# Editing a nanobody against a Nitrospirota surface-adhesin protein E-like domain-containing protein

Target sequence: MPVVLRPSRLVPSPSSVTDNRGSFFTLSLACVYGYWSLITLLFLSTVPAYAEWVAVEKDYLSPGRQTVYVEPDTIRREGNLVTLWQLIDFKWMQGNQGMGRLGFGPERFFSTKTHKQFDCEEKRLRLLAFTEYSQHMGTGISANGYVDKDHWLPVEPESISQALWEIACGKE

Starting nanobody: EVQLVESGGGLVQPGRSLTLSCAASGFTVSNFRLGWYRQAPGKQRELVAAIYGVFFYDADSVKGRFTISRDNAKNSIYLQMNSLRPEDTALYYCAAYYIVDYKYYWGQGTQVTVSS

This is the structural model for those sequences.
Amino acid sequence: MPVVLRPSRLVPSPSSVTDNRGSFFTLSLACVYGYWSLITLLFLSTVPAYAEWVAVEKDYLSPGRQTVYVEPDTIRREGNLVTLWQLIDFKWMQGNQGMGRLGFGPERFFSTKTHKQFDCEEKRLRLLAFTEYSQHMGTGISANGYVDKDHWLPVEPESISQALWEIACGKE
Amino acid sequence: EVQLVESGGGLVQPGRSLTLSCAASGFTVSNFRLGWYRQAPGKQRELVAAIYGVFFYDADSVKGRFTISRDNAKNSIYLQMNSLRPEDTALYYCAAYYIVDYKYYWGQGTQVTVSS
């Protein structure tokens, strides 16, 4: 089944904003009207692309419970290996079952970001980074989790990883 | 199918030690947040100890007495309980949090009773 992507602009990715951010994004009048118009147009036409979270739309991703996002502008390919960022935004608050009080993330969270690497030839993945956020769309208080970067996981049918593998590895 | 099976509970005298075991099947424990929880009659279930990657933690009520550990080769976690007290009497559960699909899996529990 093809993966349907929907853009989201709710939260810009830090990896995109800092490269192009600057106070030069101003609507100001130069000493010559045409000069400031050109600067304004250049700012608008060169507004730094911040990474946008694009919704992954699949029936099996439980859209009534959560929305799964991918950040297409940060997808990187190295041979058969492809890395991407996933964001999951939950409709209701998730509990950490007391682990937040023990220092394993926030006590309650609404979203997660995960950095995944897919092996397109062997159809497997590994986790490179995992972060829980106390607010929606990767905002608020956060904590990085441990991931076993040396352990490959299968891509299960009709899973979040299946949908993202199709984006990372498929001919979309 | 994901399963967690606790064992090692029993009746012990105060001051003695006990080791709980949790055998996991249907998944590999290394990518899970793993914990021991306990629930005494009439009380809410509470987290006692947790392990995540190379990090270990225990609740203040058991600090210095209980130690969680993991054996990846046996796909198991353990709770070493030393200097047991009557207030440690509870049903002890093993739990696993699978961060890839954001699900908790629970065992059926093993009873620990500490009585004089």

The site combines target strands carrying Ile88, Phe90, Thr112, Leu127 and Phe130 with loops around Met99–Phe104 and Tyr146–Pro154. The starting binder lays CDR3 on the largely hydrophobic strands, CDR2 against target Leu102, Phe104 and Tyr146, and CDR1 beside target Asp148 and His151. Numbering is sequential along each chain and follows no antibody scheme.

All structures and binding effects here come from evaluating computer-modelled interfaces, and none is measured. Each round edits the incumbent, the best design so far.

## Round 1: T28Y + G53H + Y57M

Predicted affinity is about unchanged, so the starting design stays. Binder Tyr28 rests on target His151 as threonine did, and His53 meets target Tyr146 more fully than glycine. Met57 only grazes target Arg101 and Leu102, where tyrosine packed against Leu102. These small changes may cancel.

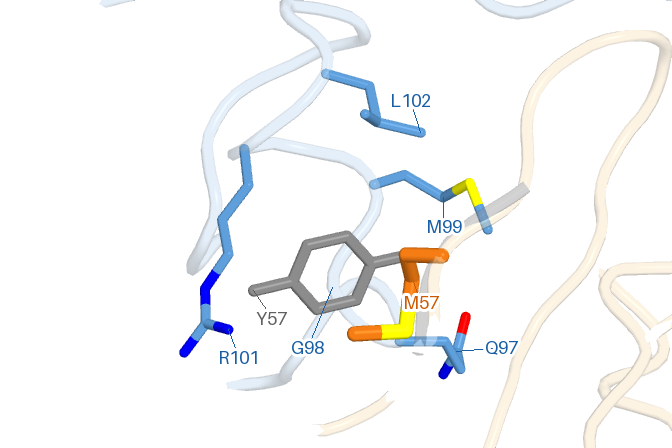
Y57M near target Met99, Arg101 and Leu102, with the old binder overlaid on the new pose, the old side chain gray, the new orange and the target blue. Only one of the repeated predictions is pictured each time, with dashes for its possible hydrogen bonds; a bond that most other predictions lack is treated as absent in the text.

## Round 2: N31R + Y57M

This variant is a poorer predicted binder. The incumbent's Asn31 hydrogen-bonds to the backbone of target Asp148, but the variant cannot be placed reliably. Since Met57 was tolerated in round 1, suspicion falls on the long, positive Arg31.

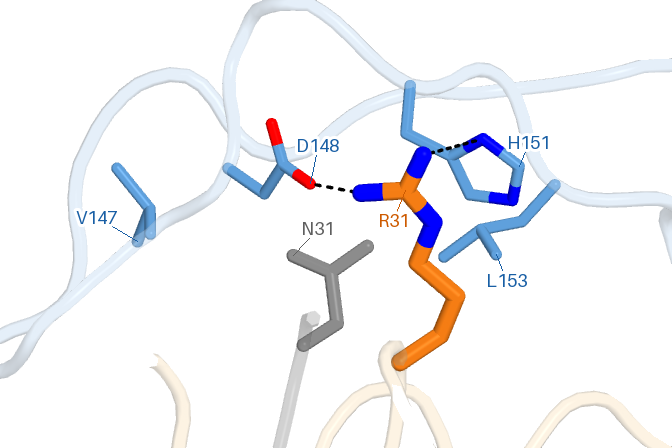
N31R beside target Asp148, His151 and Leu153.

## Round 3: N31R + Y98L

The pair brings a large predicted loss. Arginine again replaces the binder's hydrogen-bonding Asn31, while leucine replaces a tyrosine that only brushes target Leu153. Without a dependable pose, contacts cannot explain the steeper drop.

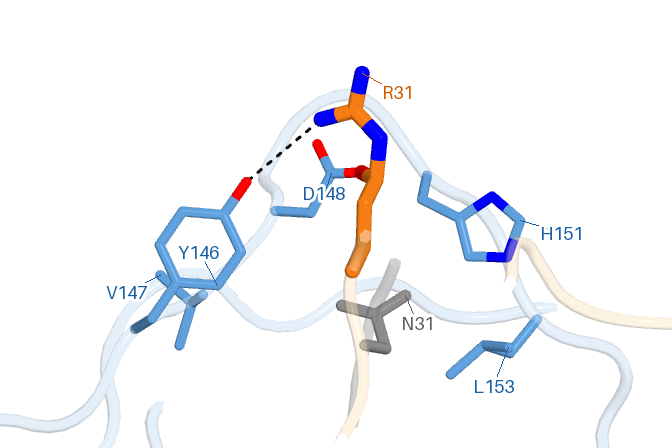
N31R among target Tyr146, Asp148, His151 and Leu153.

## Round 4: A50I + G53I + Y57V

These edits are predicted to destabilize the complex greatly, and no clear pose emerges. Binder Ala50 sits at the edge of target Met99 and Leu102, and Gly53 just reaches target Tyr146. Branched isoleucines may crowd these spots or distort CDR2, while valine may not reach target Leu102 as Tyr57 does.

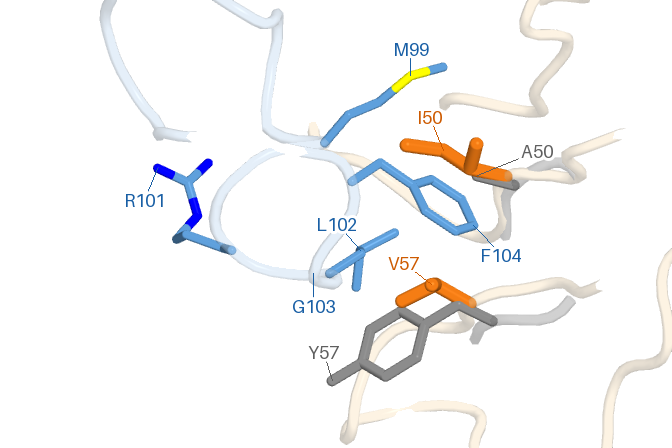
Y57V and A50I, overlaid on the earlier pose, near target Met99, Leu102 and Phe104.

## Round 5: Y52L + V100D + Y102I

The variant underperforms badly in silico, leaving its placement uncertain. It gives up the binder's Tyr52 ring against target Phe104 and Tyr146, and its Tyr102 ring on the strands. It also puts a charge where Val100 touched target Leu127, probably a costly place to shed water. Any of these could be responsible.

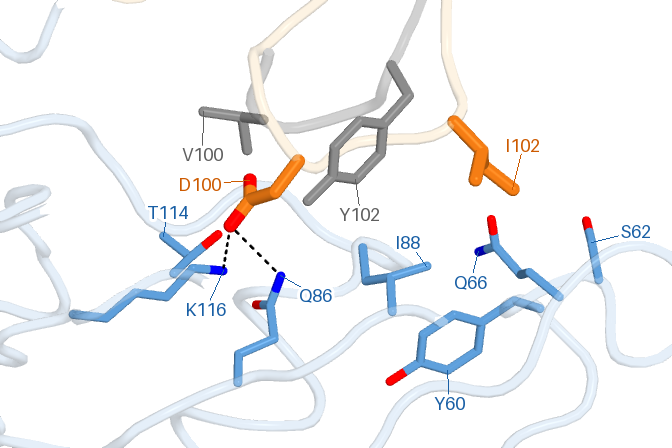
V100D and Y102I with target Gln86, Ile88, Thr114 and Lys116.

## Round 6: S30I + R33V + Y102F

Predicted affinity is probably lower, and the starting design remains the incumbent. The edits remove the binder groups that hydrogen-bond to target Asp148 and Thr112 and form a salt bridge with target Glu132. The pose is too uncertain to show what replaces them.

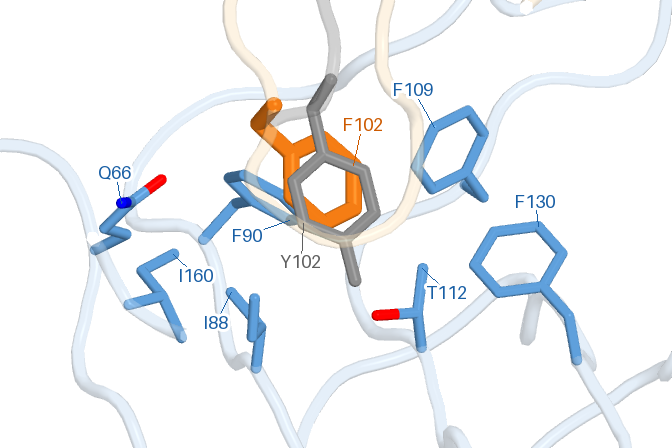
Y102F near target Ile88, Phe90, Thr112 and Phe130.

## Round 7: D101N + Y102F

This pair gives a predicted gain and becomes the incumbent. Binder Phe102 loses the hydrogen bond to target Thr112 but still packs against it, Ile88, Phe90 and Phe130, and now reaches Ile160. A plain ring plausibly suits this greasy patch. Neither aspartate nor asparagine at binder position 101 makes steady contact, though removing the charge may contribute. As the pose shifts, binder Ser30 and Tyr57 gain packing on target Asp148 and Arg101, respectively, and Arg33 leaves target Met99.

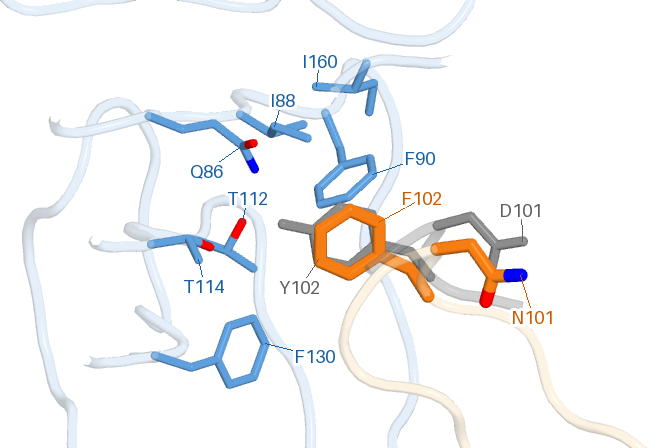
Y102F and D101N with target Ile88, Phe90, Phe130 and Ile160.

## Round 8: R33V + F55K + V100A

The variant outperforms the incumbent in silico and replaces it. Binder Val33 trades arginine's contacts with target Asn96, Phe104 and Glu132 for hydrophobic packing on Met99, so the salt bridge appears dispensable. Lys55 lies along target Leu102 and Tyr146, whereas phenylalanine met Phe104. Ala100 gives up valine's contact with target Leu127, and its backbone hydrogen-bonds to target Lys116.

The pose moves again, taking binder Asn31 from target Asp148 to His151 and Leu153. No single edit can claim the gain.

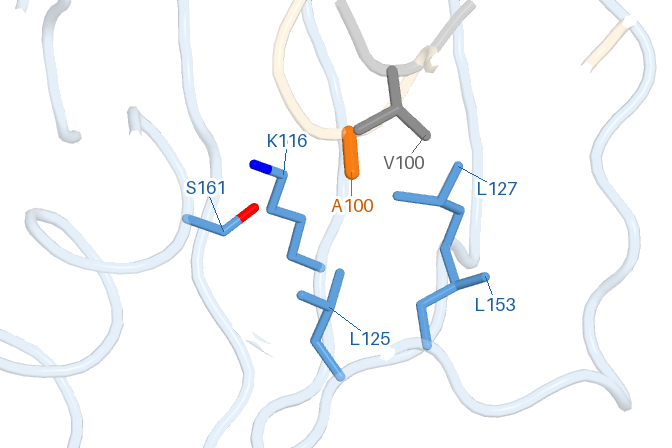
V100A beside target Lys116, Leu125 and Leu127.

## Round 9: G35L + K55N + Y97R

Predicted affinity is far lower, with no trustworthy pose. In the incumbent, Tyr97 covers target Met99 and Gly100, and Gly35 lightly touches that methionine. Added charge and bulk may disrupt this fit, while the shorter Asn55 may miss target Leu102 and Tyr146.

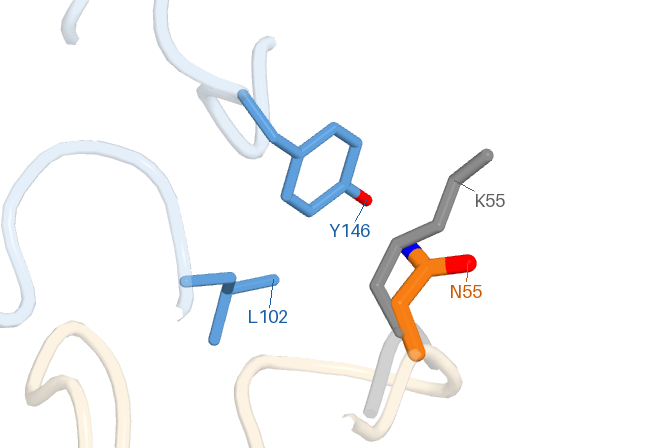
K55N, overlaid on the earlier pose, near target Leu102 and Tyr146.

## Round 10: Y98W + F102Y

The result is a much poorer predicted binder whose pose is unresolved. The incumbent's Tyr98 now rests on target Leu153 and hydrogen-bonds to the Pro154 backbone, an arrangement tryptophan may not reproduce. F102Y restores a hydroxyl to the ring facing target Phe90 and Phe109, perhaps also at a cost.

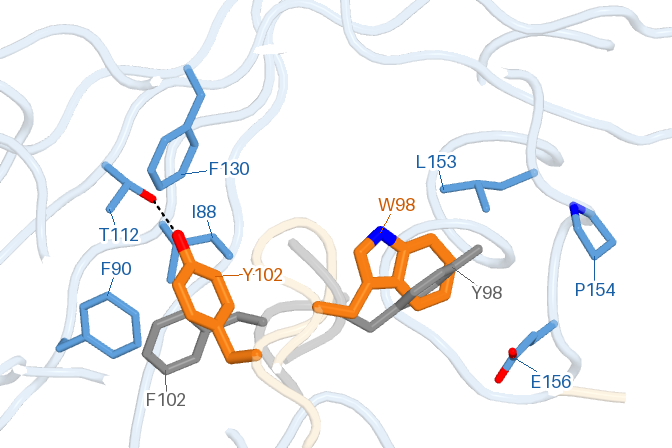
F102Y and Y98W with target Phe90, Phe130, Leu153 and Pro154.

## Round 11: Y52T + Y57F

A large predicted loss follows. Binder Tyr52 spans target Tyr146, Val147 and Asp148, whereas threonine touches Phe104 and bonds to the Tyr146 backbone. Binder Phe57 keeps target Phe104 but loses Leu102 and Gly103. The pose shifts, returning CDR1 to target Asp148 and breaking binder Tyr37's hydrogen bond to target Gln97. Thinner coverage of the loops is a likely cause.

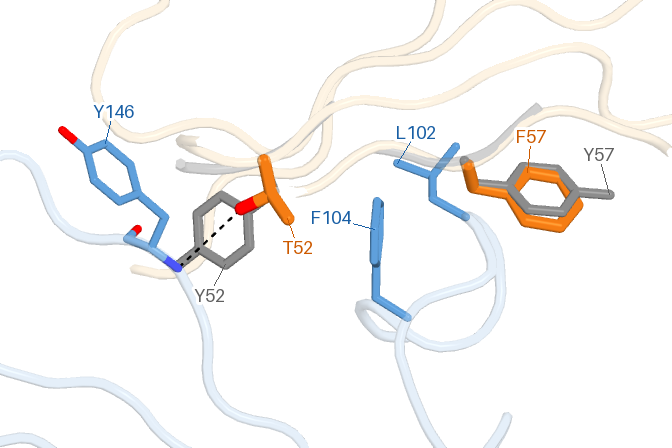
Y52T and Y57F near target Leu102, Phe104 and Tyr146, with the old binder overlaid on the new pose.

## Round 12: L34D + Y98T

The variant roughly ties in silico and is not kept. Binder position 34 only skims target Met99 with either side chain. Thr98 loses tyrosine's contacts with target Leu153 and Pro154, but new ones may compensate: binder Tyr52 bonds to the target's Asp148 backbone, and Asn101 engages target Ser159 and Ile160.

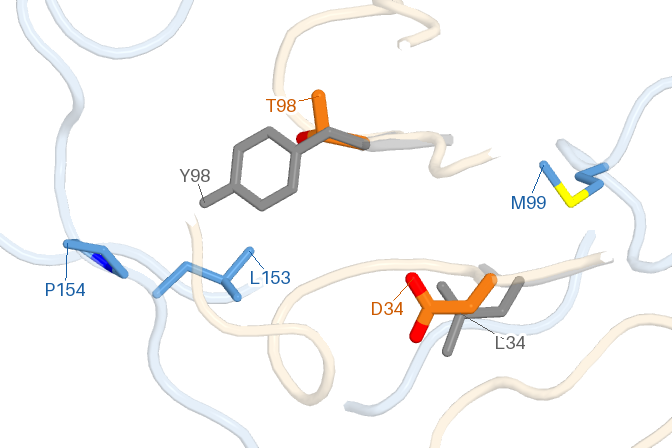
Y98T and L34D with target Met99, Leu153 and Pro154.

## Round 13: N31D + Y97F

Together these are predicted to stabilize the complex, and both are carried forward. Binder Asp31 retains the hydrogen bond to target His151 and the packing on Leu153. Phe97 stays on target Met99 and Gly100, while binder Phe102 regains target Phe130. A carboxylate may partner histidine better, and a less polar ring may suit methionine, but the effects are not separated.

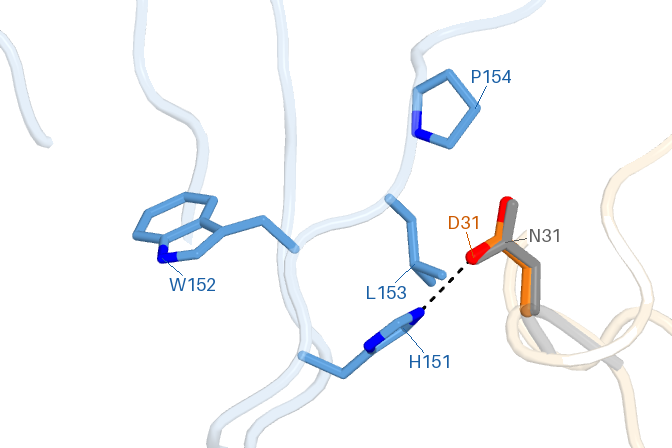
N31D beside target His151, Trp152 and Leu153.

## Round 14: D31I + Y52N

This variant underperforms the new incumbent in silico. Binder Ile31 touches target His151 and Leu153, but its side chain cannot hydrogen-bond. Asn52 contacts target Leu102 and Tyr146, bonding to the latter's backbone, yet releases Val147 and Asp148. Binder Tyr98 also loses its bond to target Pro154. The new contacts apparently do not repay these losses.

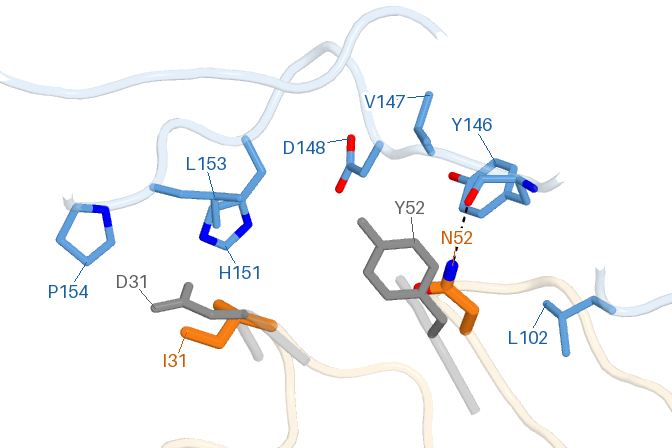
Y52N and D31I with target Tyr146, Asp148, His151 and Leu153.

## Round 15: Y57K + Y98I

Predicted affinity is much lower, so the incumbent stands. Binder Lys57 holds target Phe104 but not Leu102 or Gly103, and Ile98 loses target Leu153 and Pro154. Elsewhere, binder Leu47 and Tyr52 leave target Met99 and Asp148, respectively. Unlike in round 12, no new contacts appear to offset the removal of Tyr98.

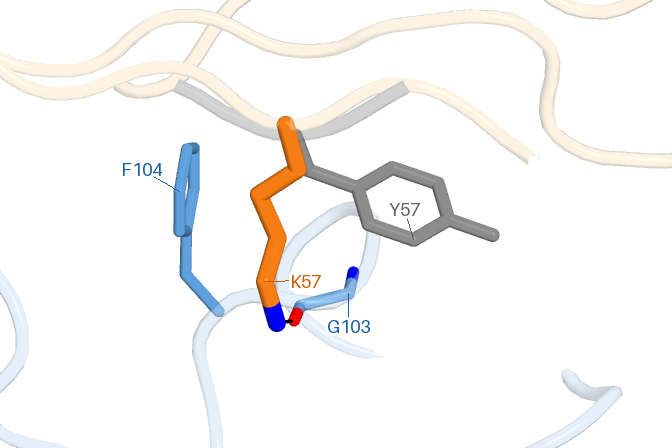
Y57K near target Gly103 and Phe104, with the old binder overlaid on the new pose.

## The final design

The best design is the round 13 variant: EVQLVESGGGLVQPGRSLTLSCAASGFTVSDFVLGWYRQAPGKQRELVAAIYGVKFYDADSVKGRFTISRDNAKNSIYLQMNSLRPEDTALYYCAAFYIANFKYYWGQGTQVTVSS

It carries N31D + R33V + F55K + Y97F + V100A + D101N + Y102F and is a far better predicted binder than the start, with a confidently modelled interface.

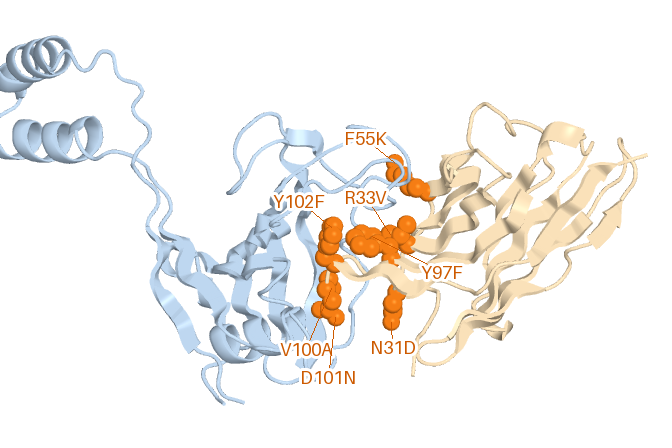
The final complex, with the target pale blue, the binder pale orange and side chains that differ from the start as orange spheres.

## What this target wants

The predictions favor hydrophobic cover of the target's strands, supplied by binder Ile99 and Phe102, and of target Met99, surrounded by binder Val33, Tyr37, Leu47, Phe97 and Tyr104. They favor tyrosines at binder positions 52 and 57 to span the loops, with lysine accepted at 55. Tyr98 suits target Leu153 and Pro154, although one threonine variant holds level.

The favored polar contacts join binder Asp31 to target His151, the backbone of the small Ala100 to target Lys116, and Asn101 to target Ser161.

The predictions disfavor combinations with arginine at binder position 31 or 97, aspartate at 100, smaller nonaromatic residues at 52, or bulky aliphatic residues at 35 or 50. Because every round combines edits, each of these preferences is an inference.